Designing a nanobody against a DUF968 domain-containing protein

The target is a DUF968 domain-containing protein, or possibly one domain of it, with this sequence: MSKTKEEKKHLERVASLGCIVCRNSGRYDIPAEVHHIRNGAGIGRRNSHFETIPLCPAHHRTGGVGIAFHAAPRTFESIYGTERELLKQVQEILSS

Its binding site combines helices and loops. The binder is a nanobody (VHH) that starts from this sequence: EVQLVESGGGLVQPGRSLTLSCAASGFTSGIRAWGWYRQAPGKQRELVAAITDGGSYYADSVKGRFTISRDNAKNSIYLQMNSLRPEDTALYYCAALDSSTVRHYWGQGTQVTVSS

In silico complex, binder last:
């Protein structure tokens, strides 16, 4: 509820990239949900909205083990990259 | 230049076996994860099997029938497909995650057709 204007703008920019996992596989513009990474760098609550990556429903929630992050986070990260690696990619795309 | 080259596809009868191979070249920092994916006409691409240092993972539809394996010396992976069914018919793709760039690279695919 108490998101700042800048936080809302950032979340919209993240979602507009499409799923980062699909993008890394050459599939662009796949509709995505915003996933807040779970292991923030110990930074305060405000930074959690800036530490977000876009995942399609399948890679976020509904794909089984080996596809969806929330089905098996460690398996997801071993196959597709860690949350931090994917976040770095998102931040690089948004800064270019 | 990064390349993944699949081979071993073909036309086989139900109940028979095939082995797919994938050879990688051009990766500068090694490969952290490998996967076999498949796409049947009109369907979305799906993960079939993956292999990482942490182990092997399989789609439910292939568990007990398919085995992924890795030969690091040859920079290759294999998919042993036993007890093949018509629903396994698809274009099979090899994919690999570069350790340093976290980019996924894909081969061009090898067709597996299971028909009587």
């Amino acid at each position: 509820m108490s998101k700042t204007k800048e936080e809302k703008k950032h979340l919209e920019r993240v979602a507009s990239l499409g799923c980062i996992v699909c993008r890394n596989s050459g599939r662009y513009d796949i509709p995505a949900e915003v996933h807040h990474i779970r292991n923030g760098a110990g930074i305060g609550r405000r930074n959690s909205h800036f530490e977000t990556i876009p995942l399609c429903p399948a890679h976020h929630r509904t794909g089984g083990v080996g596809i969806a992050f929330h089905a098996a986070p460690r398996t997801f990260e071993s196959i597709y990259g860690t949350e931090r690696e994917l976040l770095k990619q998102v931040q690089e795309i948004l800064s270019s | 230049e990064v390349q993944l080259v699949e081979s071993g596809g073909g036309l086989v009868q139900p109940g028979r076996s095939l082995t797919l191979s994938c050879a990688a070249s051009g990766f500068t920092s090694g490969i952290r994860a490998w996967g076999w994916y498949r796409q049947a006409p009109g369907k979305q691409r799906e993960l079939v099997a993956a292999i990482t240092d942490g182990g092997s993972y399989y789609a439910d539809s292939v568990k007990g029938r398919f085995t992924i394996s890795r030969d690091n010396a040859k920079n290759s992976i294999y998919l042993q497909m036993n007890s093949l069914r018509p629903e396994d018919t698809a274009l099979y793709y090899c994919a690999a995650l570069d350790s340093s760039t976290v980019r996924h690279y894909w081969g061009q695919g090898t067709q597996v057709t299971v028909s009587s």

Residues are numbered sequentially along each chain, without an antibody numbering scheme. The site includes target N24, S25, T75, S78, I79, Y80, E85 and Q89 in helices, and G66 and I67 in a loop. All structures and outcomes here are computed, and none is measured.

What happens when R32K, T52A and T101D are made together? Binder R32 in CDR1 forms a salt bridge with target E85, T52 in CDR2 rests against target S78, and the backbone of T101 in CDR3 hydrogen bonds to target Q89. The candidate ranks worse than the start. It cannot be placed reliably on the target, so no contacts show which substitution is responsible.

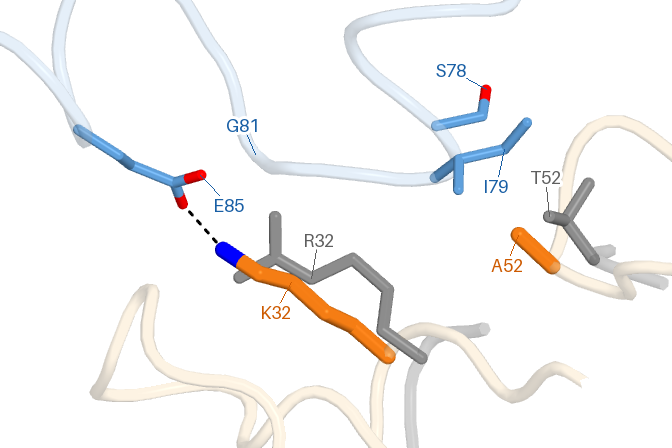
R32K and T52A near target S78, I79, G81 and E85, with old side chains gray, new ones orange and target residues blue. Here and below, any dashes link polar atoms that lie close in one sampled model; the discussion ignores those that don't recur across predictions.

How does the combination R32F, T52D and V102S fare? Binder R32 and the CDR3 residue V102 both contact target E85, while T52 meets target S78. This candidate is predicted to weaken binding greatly, and its position is uncertain. Removing a positive charge near a glutamate may contribute, but the three effects cannot be separated.

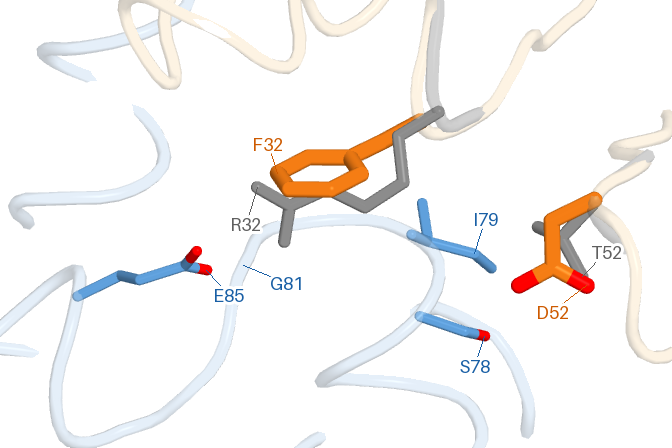
T52D and R32F laid onto the earlier design's pose, beside target S78, I79, G81 and E85.

What does A33T do? The small CDR1 alanine lies against target I79. The substitution is predicted to be harmless but brings no gain, so it is not kept. Threonine touches target S78 and I79 and hydrogen bonds to the S78 backbone. Losses elsewhere may cancel this, as binder T52 leaves target S78 and binder W106 loses its hydrogen bond to the target S25 backbone.

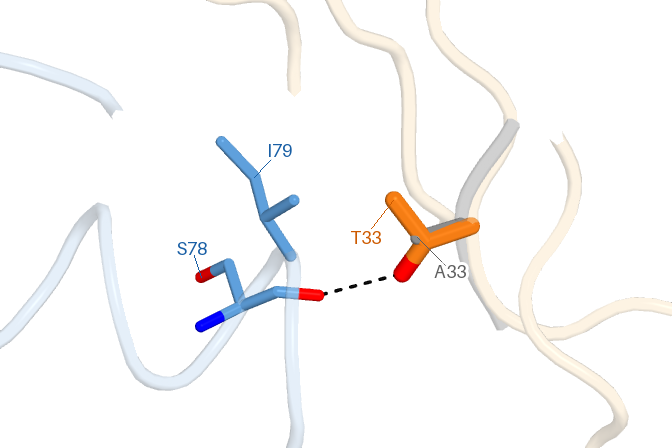
A33T beside target S78 and I79.

What is the effect of R32K alone? The arginine pairs with target E85, and lysine carries the same charge. The substitution is predicted to diminish binding. Lysine still forms the salt bridge, although binder L47 loses contact with target I67. Charge alone seems insufficient, and arginine's longer reach and broad hydrogen-bonding tip may suit this spot better.

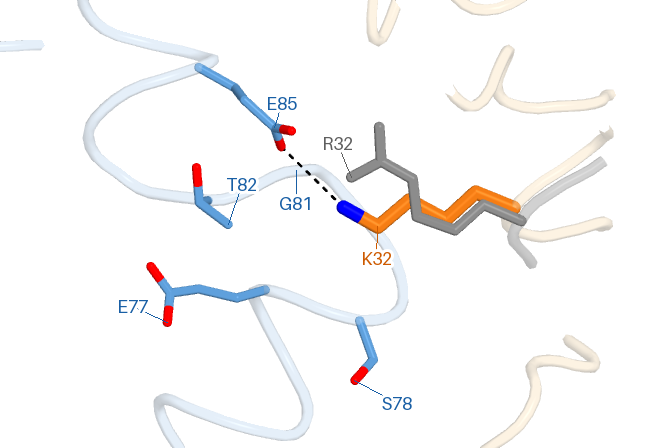
R32K with target E77, S78, G81, T82 and E85.

What follows from R32M, L97P and V102A? Binder R32 and V102 contact target E85, while L97 in CDR3 only grazes target S78 through G81. The candidate ranks far worse, with no dependable model of the complex. Methionine cannot form a salt bridge, proline restricts the backbone and alanine offers less surface, and any of these could matter.

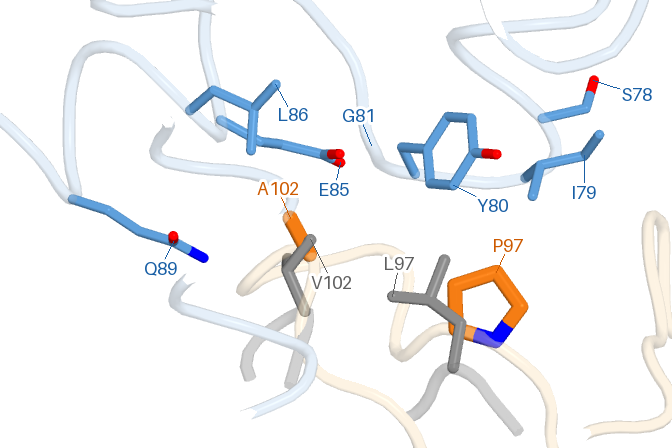
V102A and L97P with target S78 through G81, E85, L86 and Q89.

How do R32H, A50Y and Y57T work together? Binder R32 pairs with target E85, and in CDR2, A50 touches target I79 and Y57 touches target T75. The combination is predicted to be very harmful, and no clear binding arrangement emerges. A tyrosine might crowd target I79, but this candidate does not isolate that effect.

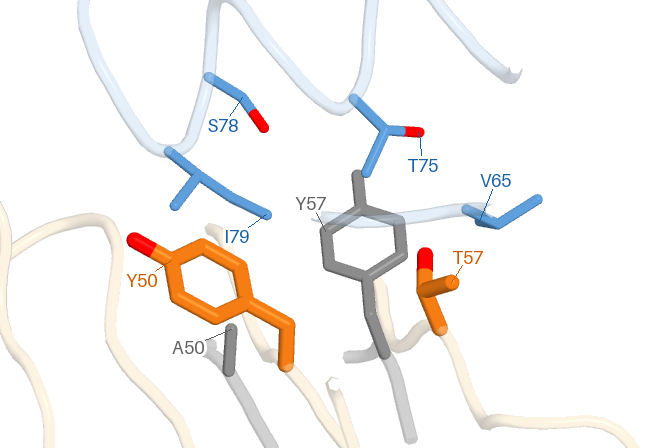
A50Y and Y57T near target V65, T75, S78 and I79.

What about R32H by itself? Here only the arginine that pairs with target E85 changes. The candidate ranks far worse and has no reliable placement. Histidine is shorter and mostly uncharged at neutral pH, so it probably cannot sustain the salt bridge. This substitution could be enough to account for the preceding result.

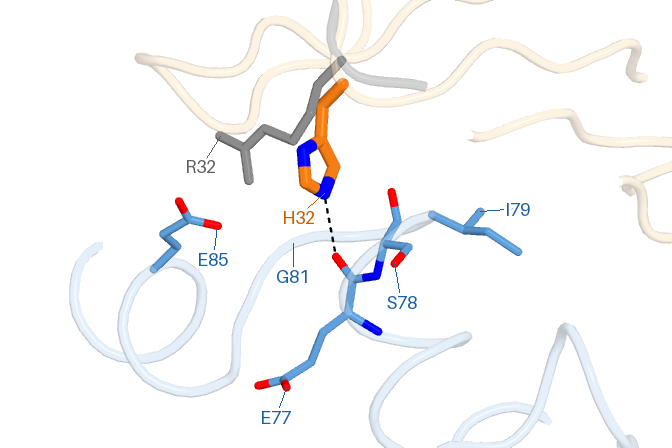
R32H with target E77, S78, I79, G81 and E85.

Where does a candidate with A33Y, Y57T and L97I rank? Binder A33 meets target I79, Y57 meets target T75, and L97 lightly brushes target S78 through G81. It ranks far worse, and its contacts cannot be assigned with confidence. Tyrosine may be too bulky at position 33, though the other substitutions could also contribute.

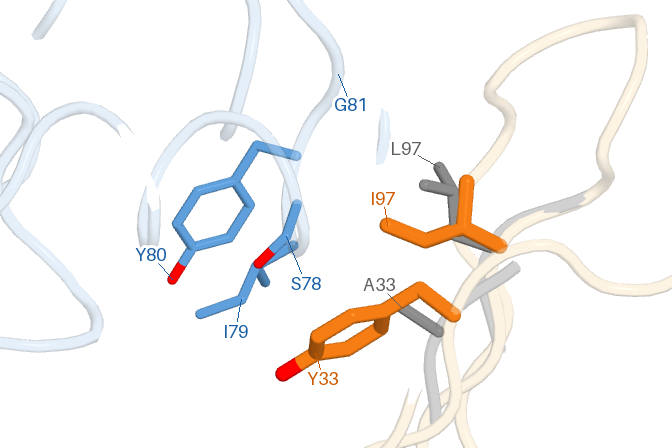
L97I and A33Y beside target S78, I79, Y80 and G81.

What does L97F change? The leucine sits at the edge of contact with target S78 through G81. The modelled interface deteriorates. Phenylalanine presses against target I79 and Y80, binder R32 gains a hydrogen bond to the target E77 backbone, and binder H104 adds packing against target V21 and N24. However, binder T101 loses its bond to target Q89 and V102 leaves target E85, suggesting that the ring displaces part of CDR3.

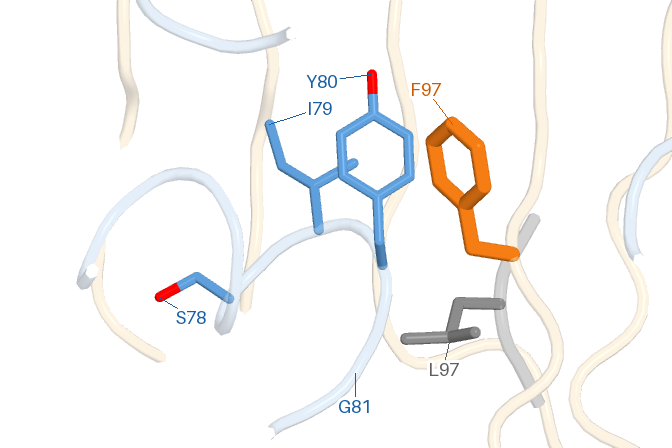
L97F beside target S78, I79, Y80 and G81.

What comes of combining A50L, Y57F and L97M? Binder A50 contacts target I79, Y57 contacts target T75, and L97 skims target S78 through G81. The combination is predicted to strengthen binding and becomes the best design so far.

Binder L50 lies against target I79, M97 against target I79 and Y80, and F57 against target V65. In the framework, Y37 hydrogen bonds to the target G66 backbone, while Q44 bonds to the target T62 backbone and touches target G63. Binder A33, L47 and T52 lose their packing against target I79, I67 and S78, respectively. Fuller hydrophobic cover of target I79 is a plausible benefit, but no single substitution can take the credit.

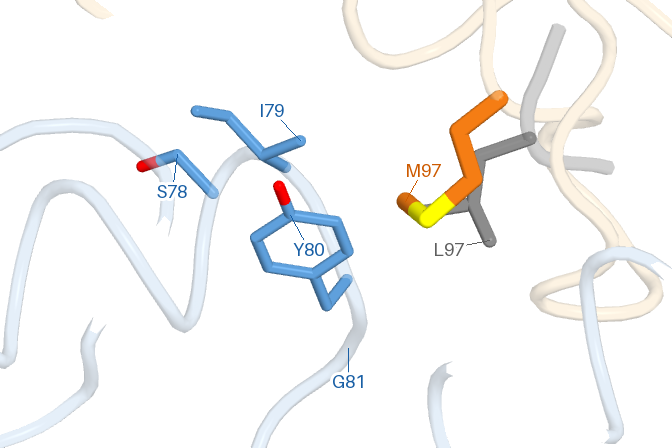
L97M beside target S78, I79, Y80 and G81.

What happens if M97L restores leucine in this new background? The methionine contacts target I79 and Y80. The candidate ranks about the same, so M97 stays. Leucine reaches the same residues, binder T101 bonds to target Q89, and binder Q44 loses its bond to target T62. The preceding gain therefore probably comes from A50L, Y57F or both.

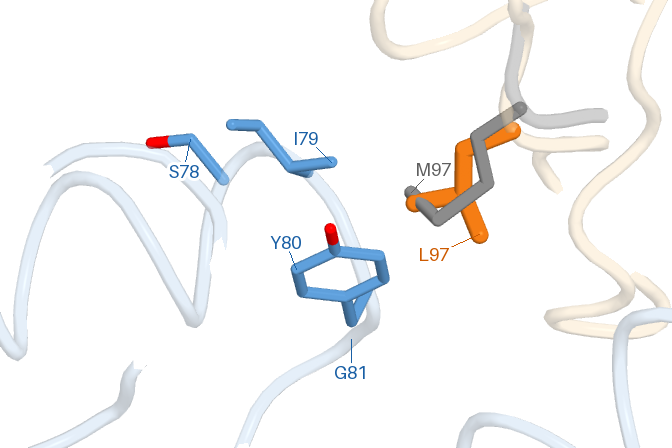
M97L with target S78, I79, Y80 and G81.

How does M97F compare? It puts a rigid ring where a flexible chain rests against target I79 and Y80. The substitution is predicted to weaken binding sharply, leaving the nanobody's position unresolved. As with L97F, the ring may need more room than is available.

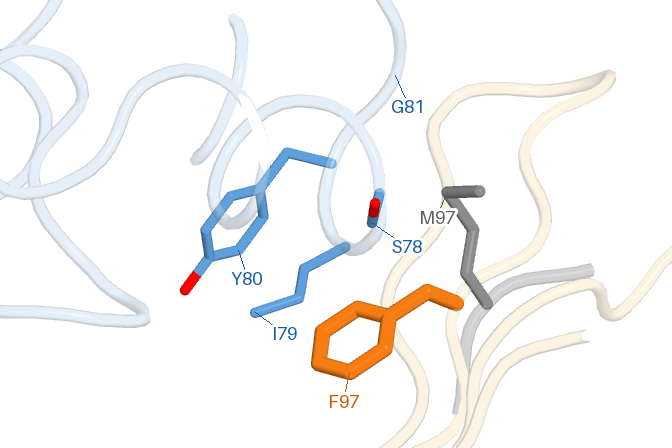
M97F laid onto the earlier design's pose, beside target S78, I79, Y80 and G81.

What do R32L, L50F and T52N do together? Binder R32 pairs with target E85, L50 contacts target I79, and T52 hardly reaches target S78. The candidate ranks far worse and yields no trustworthy complex. Losing the arginine is a likely contributor, given the single substitutions there, while the effects of the other two remain unknown.

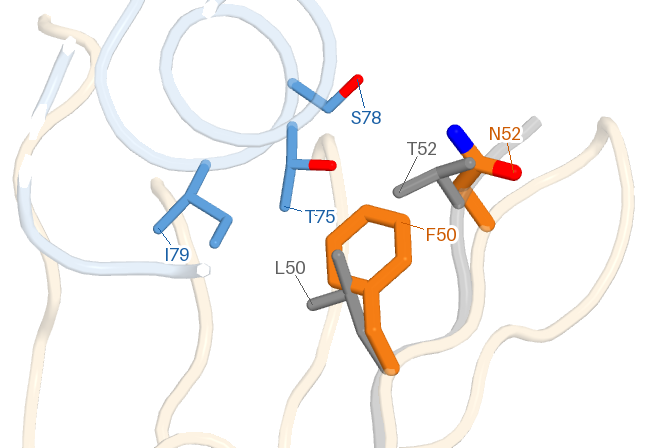
L50F and T52N laid onto the earlier design's pose, near target T75, S78 and I79.

What is the effect of V102I? In the best design so far, the valine makes only glancing contact with target N24, Y80, G81, E85 and Q89. The substitution is predicted to boost binding and is carried forward. Isoleucine nestles against target E85, L86 and Q89, while binder A33 regains target I79 and binder T101 bonds to target Q89. The extra carbon probably fills a gap along the helix, where even polar side chains offer nonpolar stems.

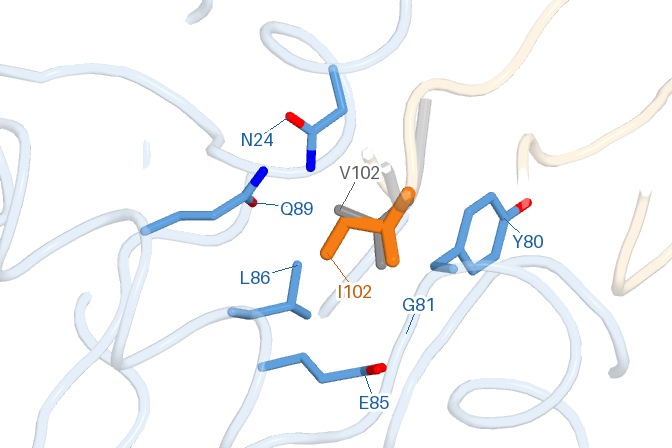
V102I with target N24, Y80, G81, E85, L86 and Q89.

How does M97L fare with I102 present? The methionine still lies against target I79 and Y80. The modelled interface improves, making this the best design so far. Leucine touches the same residues and binder A33 loses target I79, so the contacts do not explain the gain. Since this substitution is neutral alongside V102, its value appears to depend on the rest of CDR3.

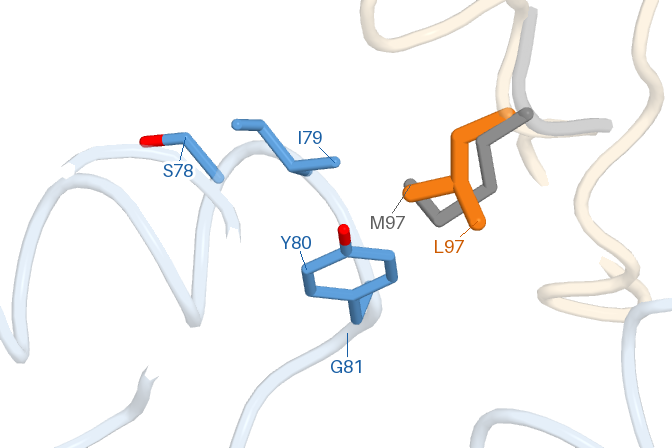
M97L beside target S78, I79, Y80 and G81.

What does the polar substitution L97Q do? The leucine makes nonpolar contact with target I79 and Y80. The change is predicted to be very harmful. Glutamine touches both residues and hydrogen bonds to their backbones. Binder H104 trades packing against target I79 for a bond to its backbone, and binder T101 loses its bond to target Q89. The new bonds probably fail to repay the cost of taking an amide out of water.

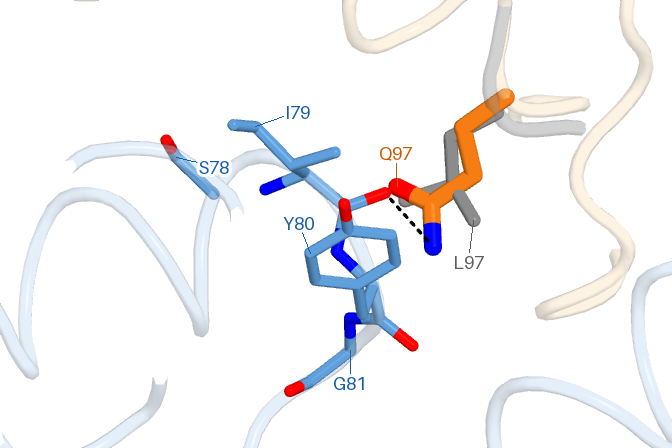
L97Q with target S78, I79, Y80 and G81.

How does L97F behave in the present background? The leucine it replaces now rests directly against target I79 and Y80. The candidate ranks far worse. Phenylalanine keeps those contacts, and binder A33, Y37 and H104 gain contacts with target I79, I67 and V21, respectively. Yet binder Q44 loses packing against target G63, T101 its bond to target Q89, and I102 its contact with target L86. Again, the ring seems to fit at its neighbours' expense.

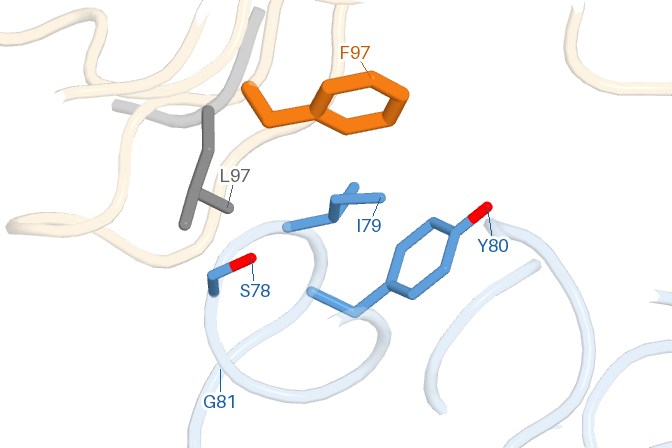
L97F with target S78, I79, Y80 and G81.

What about L97W? Tryptophan offers a broader surface than the leucine touching target I79 and Y80. It is predicted to diminish binding greatly, and the model finds no convincing placement. Crowding is a likely reason, consistent with the phenylalanine candidates.

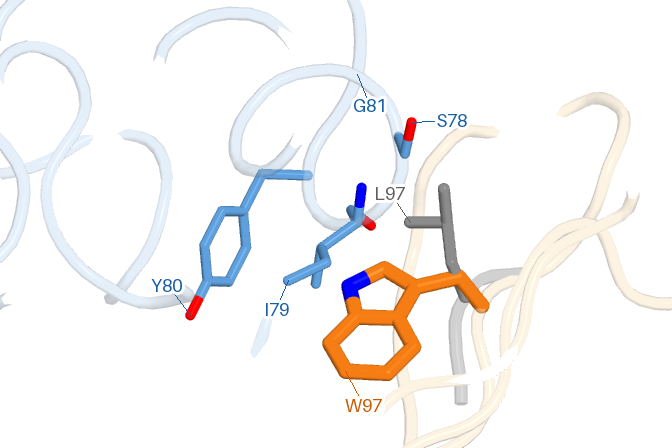
L97W beside target S78, I79, Y80 and G81.

What happens with T101Q? The threonine hydrogen bonds to target Q89 through its backbone. The modelled interface deteriorates markedly. Glutamine scarcely touches target Q89, and binder I102 loses target L86 while gaining a backbone hydrogen bond to target N24. Threonine's branched side chain may help shape the loop, so even a backbone contact can depend on the residue chosen.

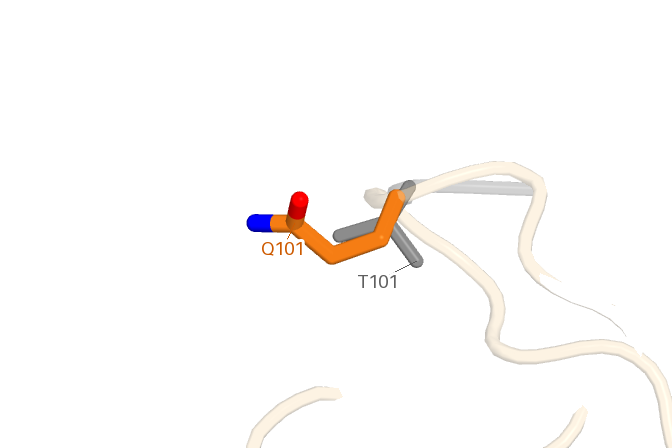
T101Q, with no target residue close enough to be drawn.

The best design overall carries A50L, Y57F and V102I, with leucine restored at position 97, and it ranks far better than the start. Its sequence is: EVQLVESGGGLVQPGRSLTLSCAASGFTSGIRAWGWYRQAPGKQRELVALITDGGSFYADSVKGRFTISRDNAKNSIYLQMNSLRPEDTALYYCAALDSSTIRHYWGQGTQVTVSS

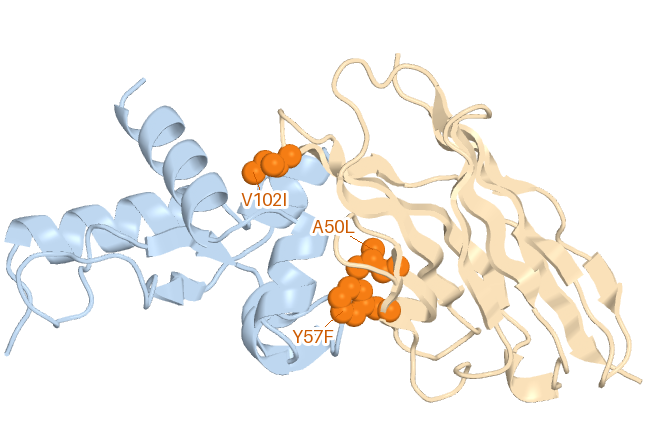
The whole final complex, with the target pale blue, the binder pale orange and side chains that differ from the start as orange spheres.

The predictions favor a binder that covers target I79 and Y80 with medium-sized nonpolar side chains. In the confidently modelled final interface, binder L50 meets target I79, while L97 and H104 meet both residues. Leucine is preferred at position 97, with methionine a workable alternative. Isoleucine suits position 102, against target E85, L86 and Q89. Binder F57 arrives together with L50 but is not among the final contacts, so its own contribution is uncertain.

Around this patch, the predictions favor arginine at binder position 32 for the salt bridge to target E85, and threonine at 101 for the backbone bond to target Q89. Binder H104 adds a backbone-to-backbone bond with target N24. The framework holds the target loop, with Y37 and L47 at target G66 and Q44 at target G63. The changes to avoid, according to the predictions, are lysine or histidine at binder position 32, aromatic rings or glutamine at 97, and glutamine at 101.